The target was a toxic anion resistance protein from Rhizobium.

Target sequence: MALGTNHSCPTPNDSEEQPAPAAAIDDDAIAALDMAARAPRMDNNILSSAPARDIRSSANELIEMLEEIDLRKMLRKQGPIGRFTGAAVEARLEFELASHRVADLFRQLSRTAQAGGRLRGILDRTRLELIDEQARLARVISDAKLLVSQSSGSDLALVARFERRLSNIMAMEAANTLTIQQIELSGSVLASLLDRFTDIETLLLPLWQRNALAIIHGEAITPRSSVVTAFLDAHRNLIGFLKKVGQE

Starting minibinder sequence: MEEQIRSFIKFFKEQGNERYAELAEETLEFLESLKGNLSPEEEELIEQLIPVLSGLATRSYYASQFRKDDDD

Here is the predicted structure of the unmutated complex.
Amino acid sequence: MALGTNHSCPTPNDSEEQPAPAAAIDDDAIAALDMAARAPRMDNNILSSAPARDIRSSANELIEMLEEIDLRKMLRKQGPIGRFTGAAVEARLEFELASHRVADLFRQLSRTAQAGGRLRGILDRTRLELIDEQARLARVISDAKLLVSQSSGSDLALVARFERRLSNIMAMEAANTLTIQQIELSGSVLASLLDRFTDIETLLLPLWQRNALAIIHGEAITPRSSVVTAFLDAHRNLIGFLKKVGQE
Amino acid sequence: MEEQIRSFIKFFKEQGNERYAELAEETLEFLESLKGNLSPEEEELIEQLIPVLSGLATRSYYASQFRKDDDD
């Protein structure tokens, strides 16, 4: 870097571009490394206002509720004895109430997915910032290594200070590289989990609810009715999918 | 795991790094939203986020060393 500046009267022979003056490690070179290291102070006031979370969703609680729903038990109570004693009505009401509680518990699970979505957003922003910083640090490291290679005439104390700062910047760059890879791995797992919650919300739960309503409003339902088979299939699929999400 | 994440939150706040503190806080909130429901895959996710926070803390540590080296 030539400089000149200005002095308002530069030397008459130089136009400025001696392309590579003899490099010297000096206080300005050290200050440039210090500027490169300061990029991590991101005080930009993205204040995390932790949202008030009144309720915690639990897939295990949903699975337990689903496993307690027993359509065959309800159907057995629809026979003449159950109708005479009132057990038939009681069993249908129990099934209906359990179906409504499934919907309520699913809304609580959905709030967990919303928290995962916010986490994914922050991870992606952090990844992009680290990529930009890594590119800058790599360039600074390359320039600094060149200066060290050309430093045979420089003050030994300044060279030692410069080399310690270069070593620290190289450690920062290495940490950024590994951290970017870890964010990509964790982000992939998080995206897969969020896609599974989306499948439950848009397909599995609506199918389950539709079949449950058909049972609740049906008349003369027998264990061989197509409505019973459809509900049991939807019920098994929903439980199986939730267990995979919750246990893998 | 929660204790480890809380330690990262404290460290990042002491360093003045609000973005990384936010990431650690959201990680903790996600873990708490799963309380009583942590699948192996969800547990793996949180365990993969710990190295992220550790990498960010390592970077912040080396950045903080520049001022100490100027004592002499």
């Amino acid at each position: 870097m030539a400089l000149g500046t200005n002095h308002s009267c530069p030397t008459p022979n130089d136009s400025e571009e001696q392309p590579a003056p003899a490099a010297a490690i000096d206080d300005d070179a050290i200050a440039a490394l210090d500027m490169a290291a300061r990029a991590p102070r991101m005080d930009n006031n993205i204040l995390s206002s932790a949202p008030a979370r009144d309720i915690r969703s639990s897939a295990n609680e949903l699975i337990e509720m689903l496993e307690e729903i027993d359509l065959r038990k309800m159907l057995r109570k629809q026979g003449p004895i159950g109708r005479f004693t009132g057990a038939a009505v009681e069993a249908r009401l129990e099934f209906e109430l359990a179906s409504h509680r499934v919907a309520d518990l699913f809304r609580q699970l959905s709030r967990t997915a919303q928290a995962g979505g916010r986490l994914r957003g922050i991870l992606d922003r952090t990844r992009l910032e680290l990529i930009d910083e890594q590119a800058r640090l790599a360039r600074v490291i390359s320039d600094a290594k060149l200066l060290v290679s050309q430093s045979s005439g420089s003050d030994l104390a300044l060279v030692a200070r410069f080399e310690r700062r270069l070593s620290n910047i190289m450690a920062m760059e290495a940490a950024n590289t590994l951290t970017i890879q870890q964010i990509e791995l964790s982000g992939s797992v998080l995206a897969s989990l969020l896609d599974r919650f989306t499948d439950i919300e848009t397909l599995l739960l609506p199918l389950w609810q539709r079949n449950a309503l058909a049972i609740i409003h049906g008349e003369a339902i027998t264990p061989r009715s197509s409505v019973v088979t459809a509900f049991l299939d939807a019920h098994r699929n929903l439980i199986g999918f939730l267990k995979k999400v919750g246990q893998e | 795991m929660e204790e480890q994440i809380r330690s990262f939150i404290k460290f990042f706040k002491e360093q003045g790094n609000e973005r990384y503190a936010e990431l650690a806080e959201e990680t903790l909130e996600f873990l708490e939203s799963l309380k009583g429901n942590l699948s192996p895959e969800e547990e793996e996710l949180i365990e993969q986020l710990i190295p992220v926070l550790s990498g960010l803390a390592t970077r912040s540590y080396y950045a903080s060393q520049f001022r100490k080296d100027d004592d002499d």

All structures and binding changes described here were predicted by computation rather than measured.

The first candidate carried L49->V + L56->A, and its predicted binding was far worse than that of the starting design, which remained the baseline. Both leucines lay on binder helix 3, L49 against target L123 and S186, and L56 against target T126, L130 and T179. The mutant could not be placed reliably on the target. Shortening both side chains probably left this largely nonpolar surface poorly filled, although their separate effects were not resolved.

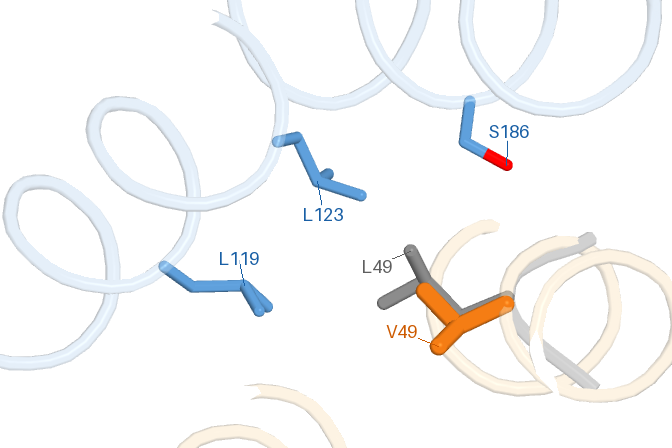
The L49->V site, with the old side chain in gray, the new one in orange, and target L119, L123 and S186 in blue. In every panel, a dashed line is a polar contact in that particular model; the text goes by what most predictions agree on, which may be fewer bonds.

F66->N, placed in the baseline, shifted predicted binding favorably. At the end of helix 3, the phenylalanine had touched target L33, D34, A37, R165, N168 and I169, with a backbone hydrogen bond to R165. The asparagine stayed against target A37 and R165 and formed hydrogen bonds with N168 and the R165 backbone. A small amide with polar partners apparently suited this site better than a broad aromatic contact. The mutation was carried forward.

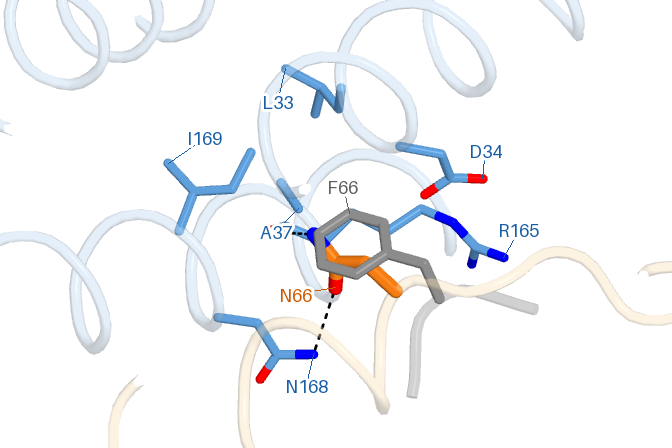
The F66->N site among target L33, D34, A37, R165, N168 and I169.

Under L34->F + K68->R, the modelled interaction was favored over that of the baseline, and both mutations were kept. On binder helix 2, L34 had rested on target I55, whereas F34 lay against target S58 and T112. Binder F30 also gained contact with target T112, binder K35 reached target R56, and binder E41 formed a hydrogen bond to target S192. Position 68, in the binder's tail, made no persistent contact in either form. The larger ring was therefore the likelier contributor, though it was not tested alone.

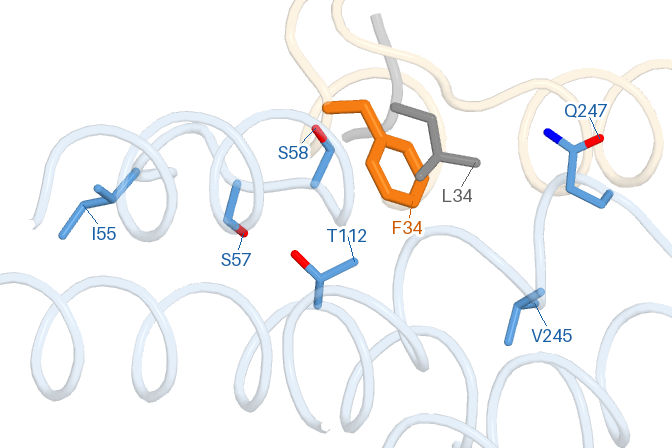
The L34->F site with target I55, S57, S58, T112, V245 and Q247.

Compared with this baseline, F30->S + S33->R was predicted to reduce affinity sharply. On helix 2, F30 had covered target T112, A115, G116 and L119, but serine held none of these contacts. Binder S33 had only grazed the target, and the arginine lay against target R53, a like charge. Binder L23 and E26 also lost contact with target I122, and E26 lost its salt bridge to target R118. Removing the ring from its hydrophobic seat may have loosened the helix, with the arginine possibly adding to the cost. The pair was discarded.

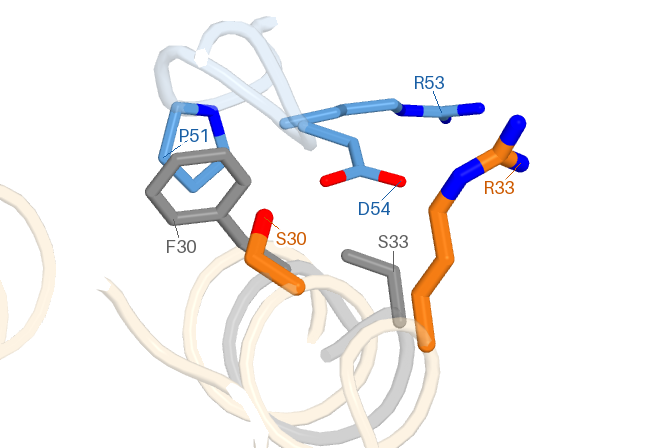
F30->S + S33->R with target P51, R53 and D54, the old binder superposed on the new pose.

Predicted binding after K35->D was worse than that of the baseline, so lysine was retained. In the loop between binder helices 2 and 3, both residues touched target R56. The contacts did not explain the loss, since an acidic side chain might have been expected to suit a neighboring arginine.

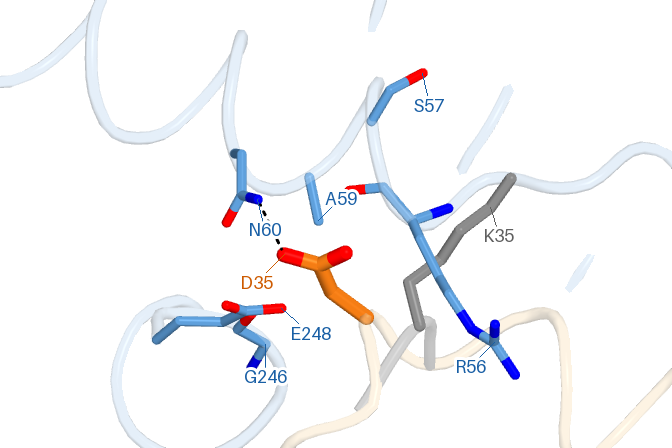
K35->D with target R56, S57, A59, N60, G246 and E248, the old binder superposed on the new pose.

Introducing E32->R + Y62->S caused a large unfavorable shift in computed binding, and neither mutation was kept. Binder position 32, on helix 2, had no lasting target contact before or after. On helix 3, Y62 had lain against target N168 and A171, whereas serine only brushed these residues and M172. The binder moved on the target, gaining some contacts but losing those from its K35 to target R56 and its E41 to target S192. The tyrosine ring may have steadied the pose, although an effect of the charge reversal could not be excluded.

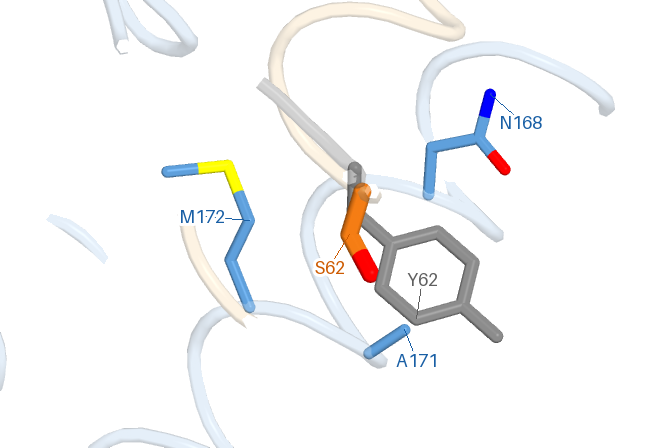
The Y62->S site beside target N168, A171 and M172.

With S33->R + A63->M, the modelled interaction was disfavored, and the baseline stood. Binder R33 replaced the serine's glancing contacts by reaching target A52 and R53, with a hydrogen bond to the A52 backbone. On helix 3, M63 touched target M172 just as alanine had. Meanwhile binder R19, E26 and F30 lost contact with target M42, I122 and A115, respectively. Both candidates containing R33 thus shed helix 2 contacts, suggesting that its reach came at its neighbors' expense.

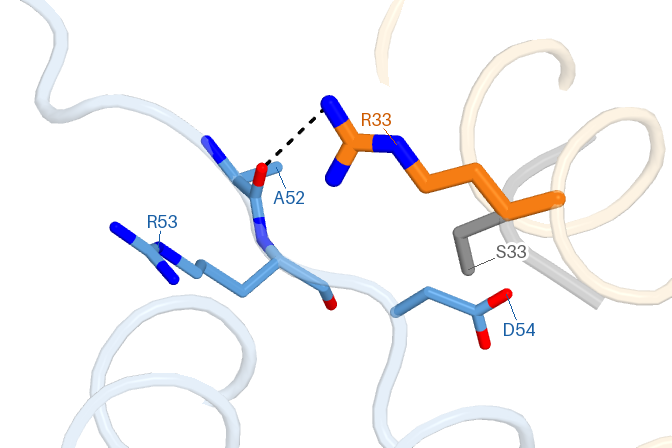
S33->R with target A52, R53 and D54, the old binder superposed on the new pose.

K35->D + Y62->W was predicted to reduce affinity relative to the baseline and was set aside. Binder D35 kept only a marginal contact with target R56, while W62 met target N168 and A171 as tyrosine had. A new backbone hydrogen bond joined binder E41 to target E248. Because K35->D had been unfavorable alone, it could account for the loss without any harm from the tryptophan.

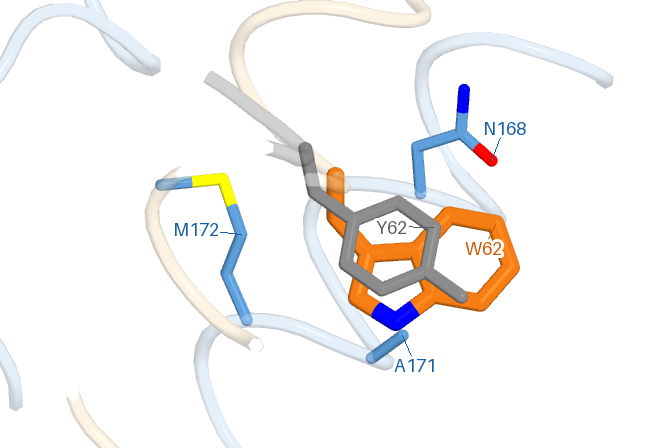
The Y62->W site beside target N168, A171 and M172.

After K35->G, predicted binding was on par with that of the baseline, which was left unchanged. The glycine only skimmed target I55 and R56. Binder S33 gained a backbone hydrogen bond to target T112, while binder E41 lost its bond to target S192. The lysine's contact with target R56 thus seemed dispensable, and the earlier penalty probably arose from introducing aspartate.

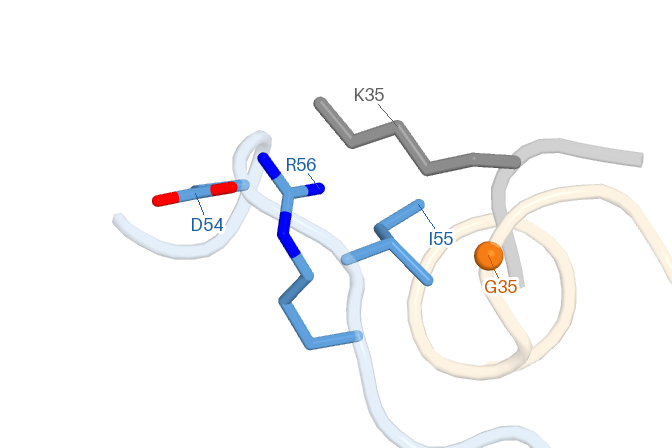
The K35->G site near target D54, I55 and R56.

E18->Y + F30->W, placed in the baseline, left computed binding about where it was, and was not adopted. On helix 2, Y18 made slight contact with target N44, where glutamate had made no steady contact. Binder W30 kept target T112 and A115, exchanged G116 and L119 for L190 and L193, and hydrogen-bonded to the T112 backbone. Some contacts elsewhere disappeared, including that of binder E42 with target L193. The site appeared to accept a larger aromatic ring, with gains and losses roughly balanced.

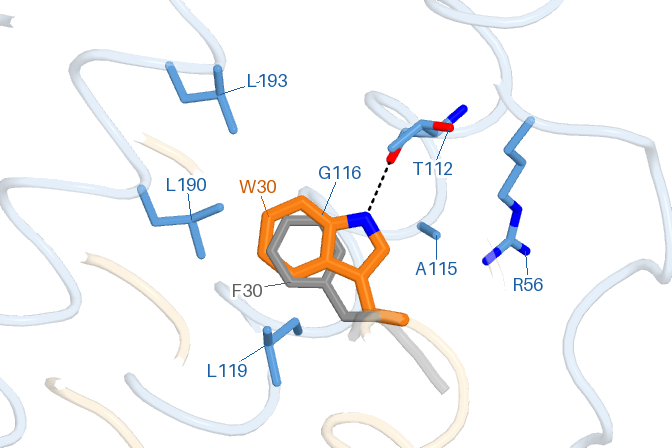
The F30->W site among target R56, T112, A115, G116, L119, L190 and L193.

Under L45->E, interaction with the target was predicted to be disfavored. This helix 3 leucine had spanned target S186, V189 and L190, but glutamate retained only V189. Binder F30 also lost target T112 and A115, and gains such as a salt bridge from binder E42 to target R196 did not compensate. The likely cost was that of stripping water from a carboxylate on a hydrophobic patch. Leucine was retained.

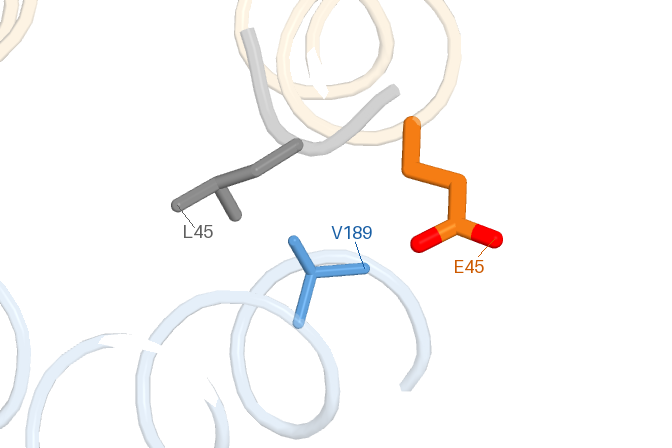
L45->E with target V189, the old binder superposed on the new pose.

Relative to the baseline, L23->K + F34->S was predicted to reduce affinity greatly and was rejected. On helix 2, L23 had nestled against target I122 and L123, and F34 against target S58 and T112. No dependable pose emerged for the mutant. Placing a charge against aliphatic side chains and removing an aromatic contact were both plausible causes.

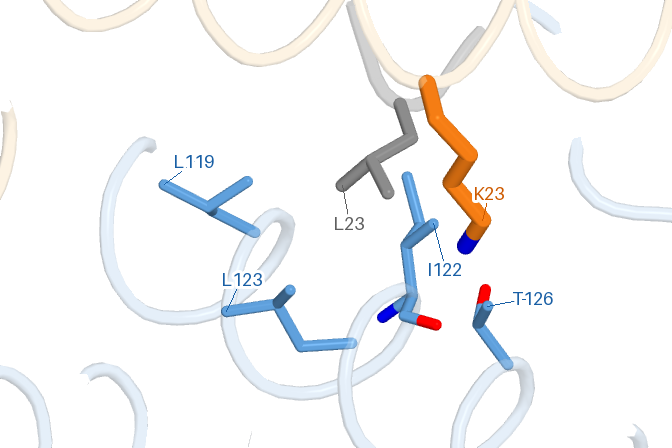
L23->K with target L119, I122, L123 and T126, the variant superposed on the earlier design's pose.

Modelled binding after L45->W + L49->A + R59->L + Y62->L was far worse than that of the baseline, which was kept. Along helix 3, L45 and L49 had covered target L123, S186, V189 and L190. Binder R59 had touched target A39 and M172 and formed a salt bridge with E133, while binder Y62 had met target N168 and A171. The mutant's placement was too uncertain to assign contacts. Crowding at binder position 45, a cavity at 49, and loss of the salt bridge or the ring could each have contributed.

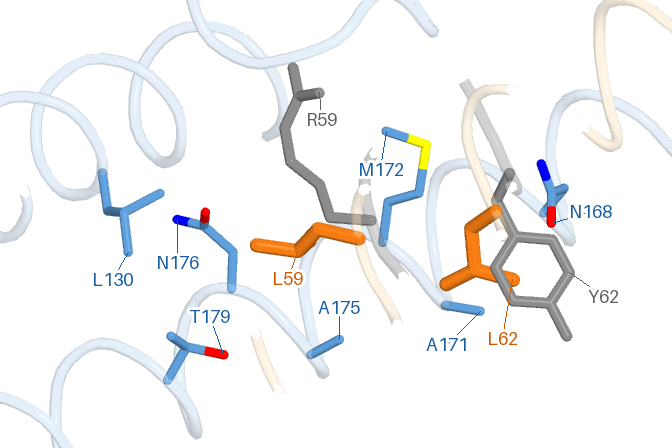
R59->L + Y62->L with target L130, N168, A171, M172, A175, N176 and T179.

Adding Y20->K + E41->R + Q48->W + T58->M shifted predicted binding very unfavorably, and none of these mutations was retained. On helix 2, Y20 had lightly touched target M42, T126 and L130. On helix 3, E41 had engaged target S192 and L193 and formed a salt bridge with R196, while binder Q48 and T58 had met target S186 and A175, respectively. The mutant had no well-defined pose. Repulsion between binder R41 and target R196, or the bulk of the tryptophan, offered possible but unproven explanations.

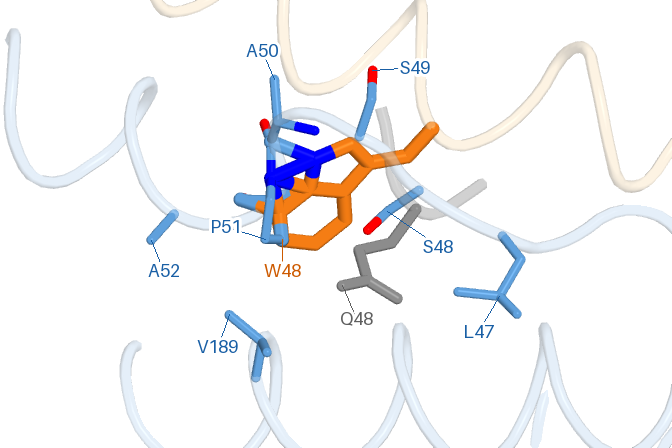
The Q48->W site with target L47, S48, S49, A50, P51, A52 and V189.

Under S7->A + Y20->F + L38->P + D69->E, the modelled interaction was favored, and the whole set was carried forward. Binder position 7, on helix 1, remained without steady target contact, and F20 only grazed target T126. In the binder's tail, E69 rested on target R164, which aspartate had scarcely reached. In the connecting loop, the faint contact of L38 with target N60 gave way to a backbone hydrogen bond involving P38. Binder N37 also formed hydrogen bonds to N60, binder K35 shifted its packing from target R56 to E61, and binder F34 lost target T112. Proline may have held the loop in a shape suited to this polar surface, but no mutation was tested alone.

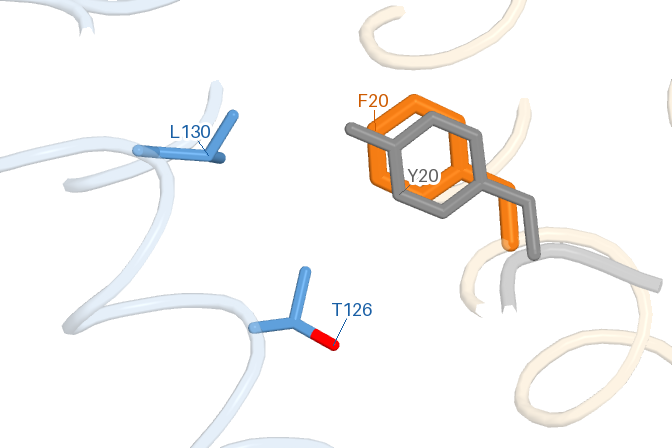
The Y20->F site near target T126 and L130.

This candidate was the best overall, with predicted binding far better than that of the starting design and a confidently modelled interface. It combined S7->A + Y20->F + L34->F + L38->P + F66->N + K68->R + D69->E.

Final sequence: MEEQIRAFIKFFKEQGNERFAELAEETLEFLESFKGNPSPEEEELIEQLIPVLSGLATRSYYASQNRREDDD

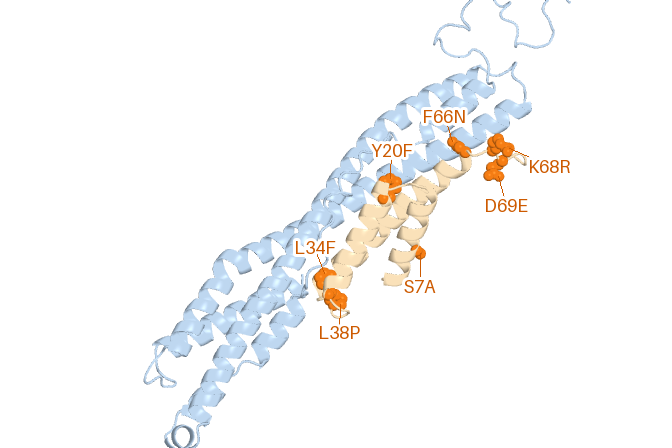
The final complex, with the target in pale blue, the binder in pale orange, and side chains that differ from the start as orange spheres.

Taken together, the predictions favored a binder presenting a hydrophobic face along helices 2 and 3. Its leucines at 23, 45, 49 and 56 covered the target surface around I122, L123, L130, V189 and L190. Aromatic rings suited binder position 30, over target A115 and L119, position 34, near target S58, and position 62, over target N168 and A171. Around this core, binder E26, E41 and R59 paired with target R118, R196 and E133, respectively. The predictions also favored a small hydrogen-bonding amide at binder position 66 and a proline-containing loop against target N60.

The clearest things to avoid, each isolated by a single mutation, were glutamate at binder position 45 and aspartate at 35. Less directly, the combined mutations argued against shrinking the core leucines or aromatic rings, placing a charge at 23 or an arginine at 33, and breaking the salt bridges at 41 and 59. The predictions favored keeping the nonpolar core intact while refining the contacts at its edges.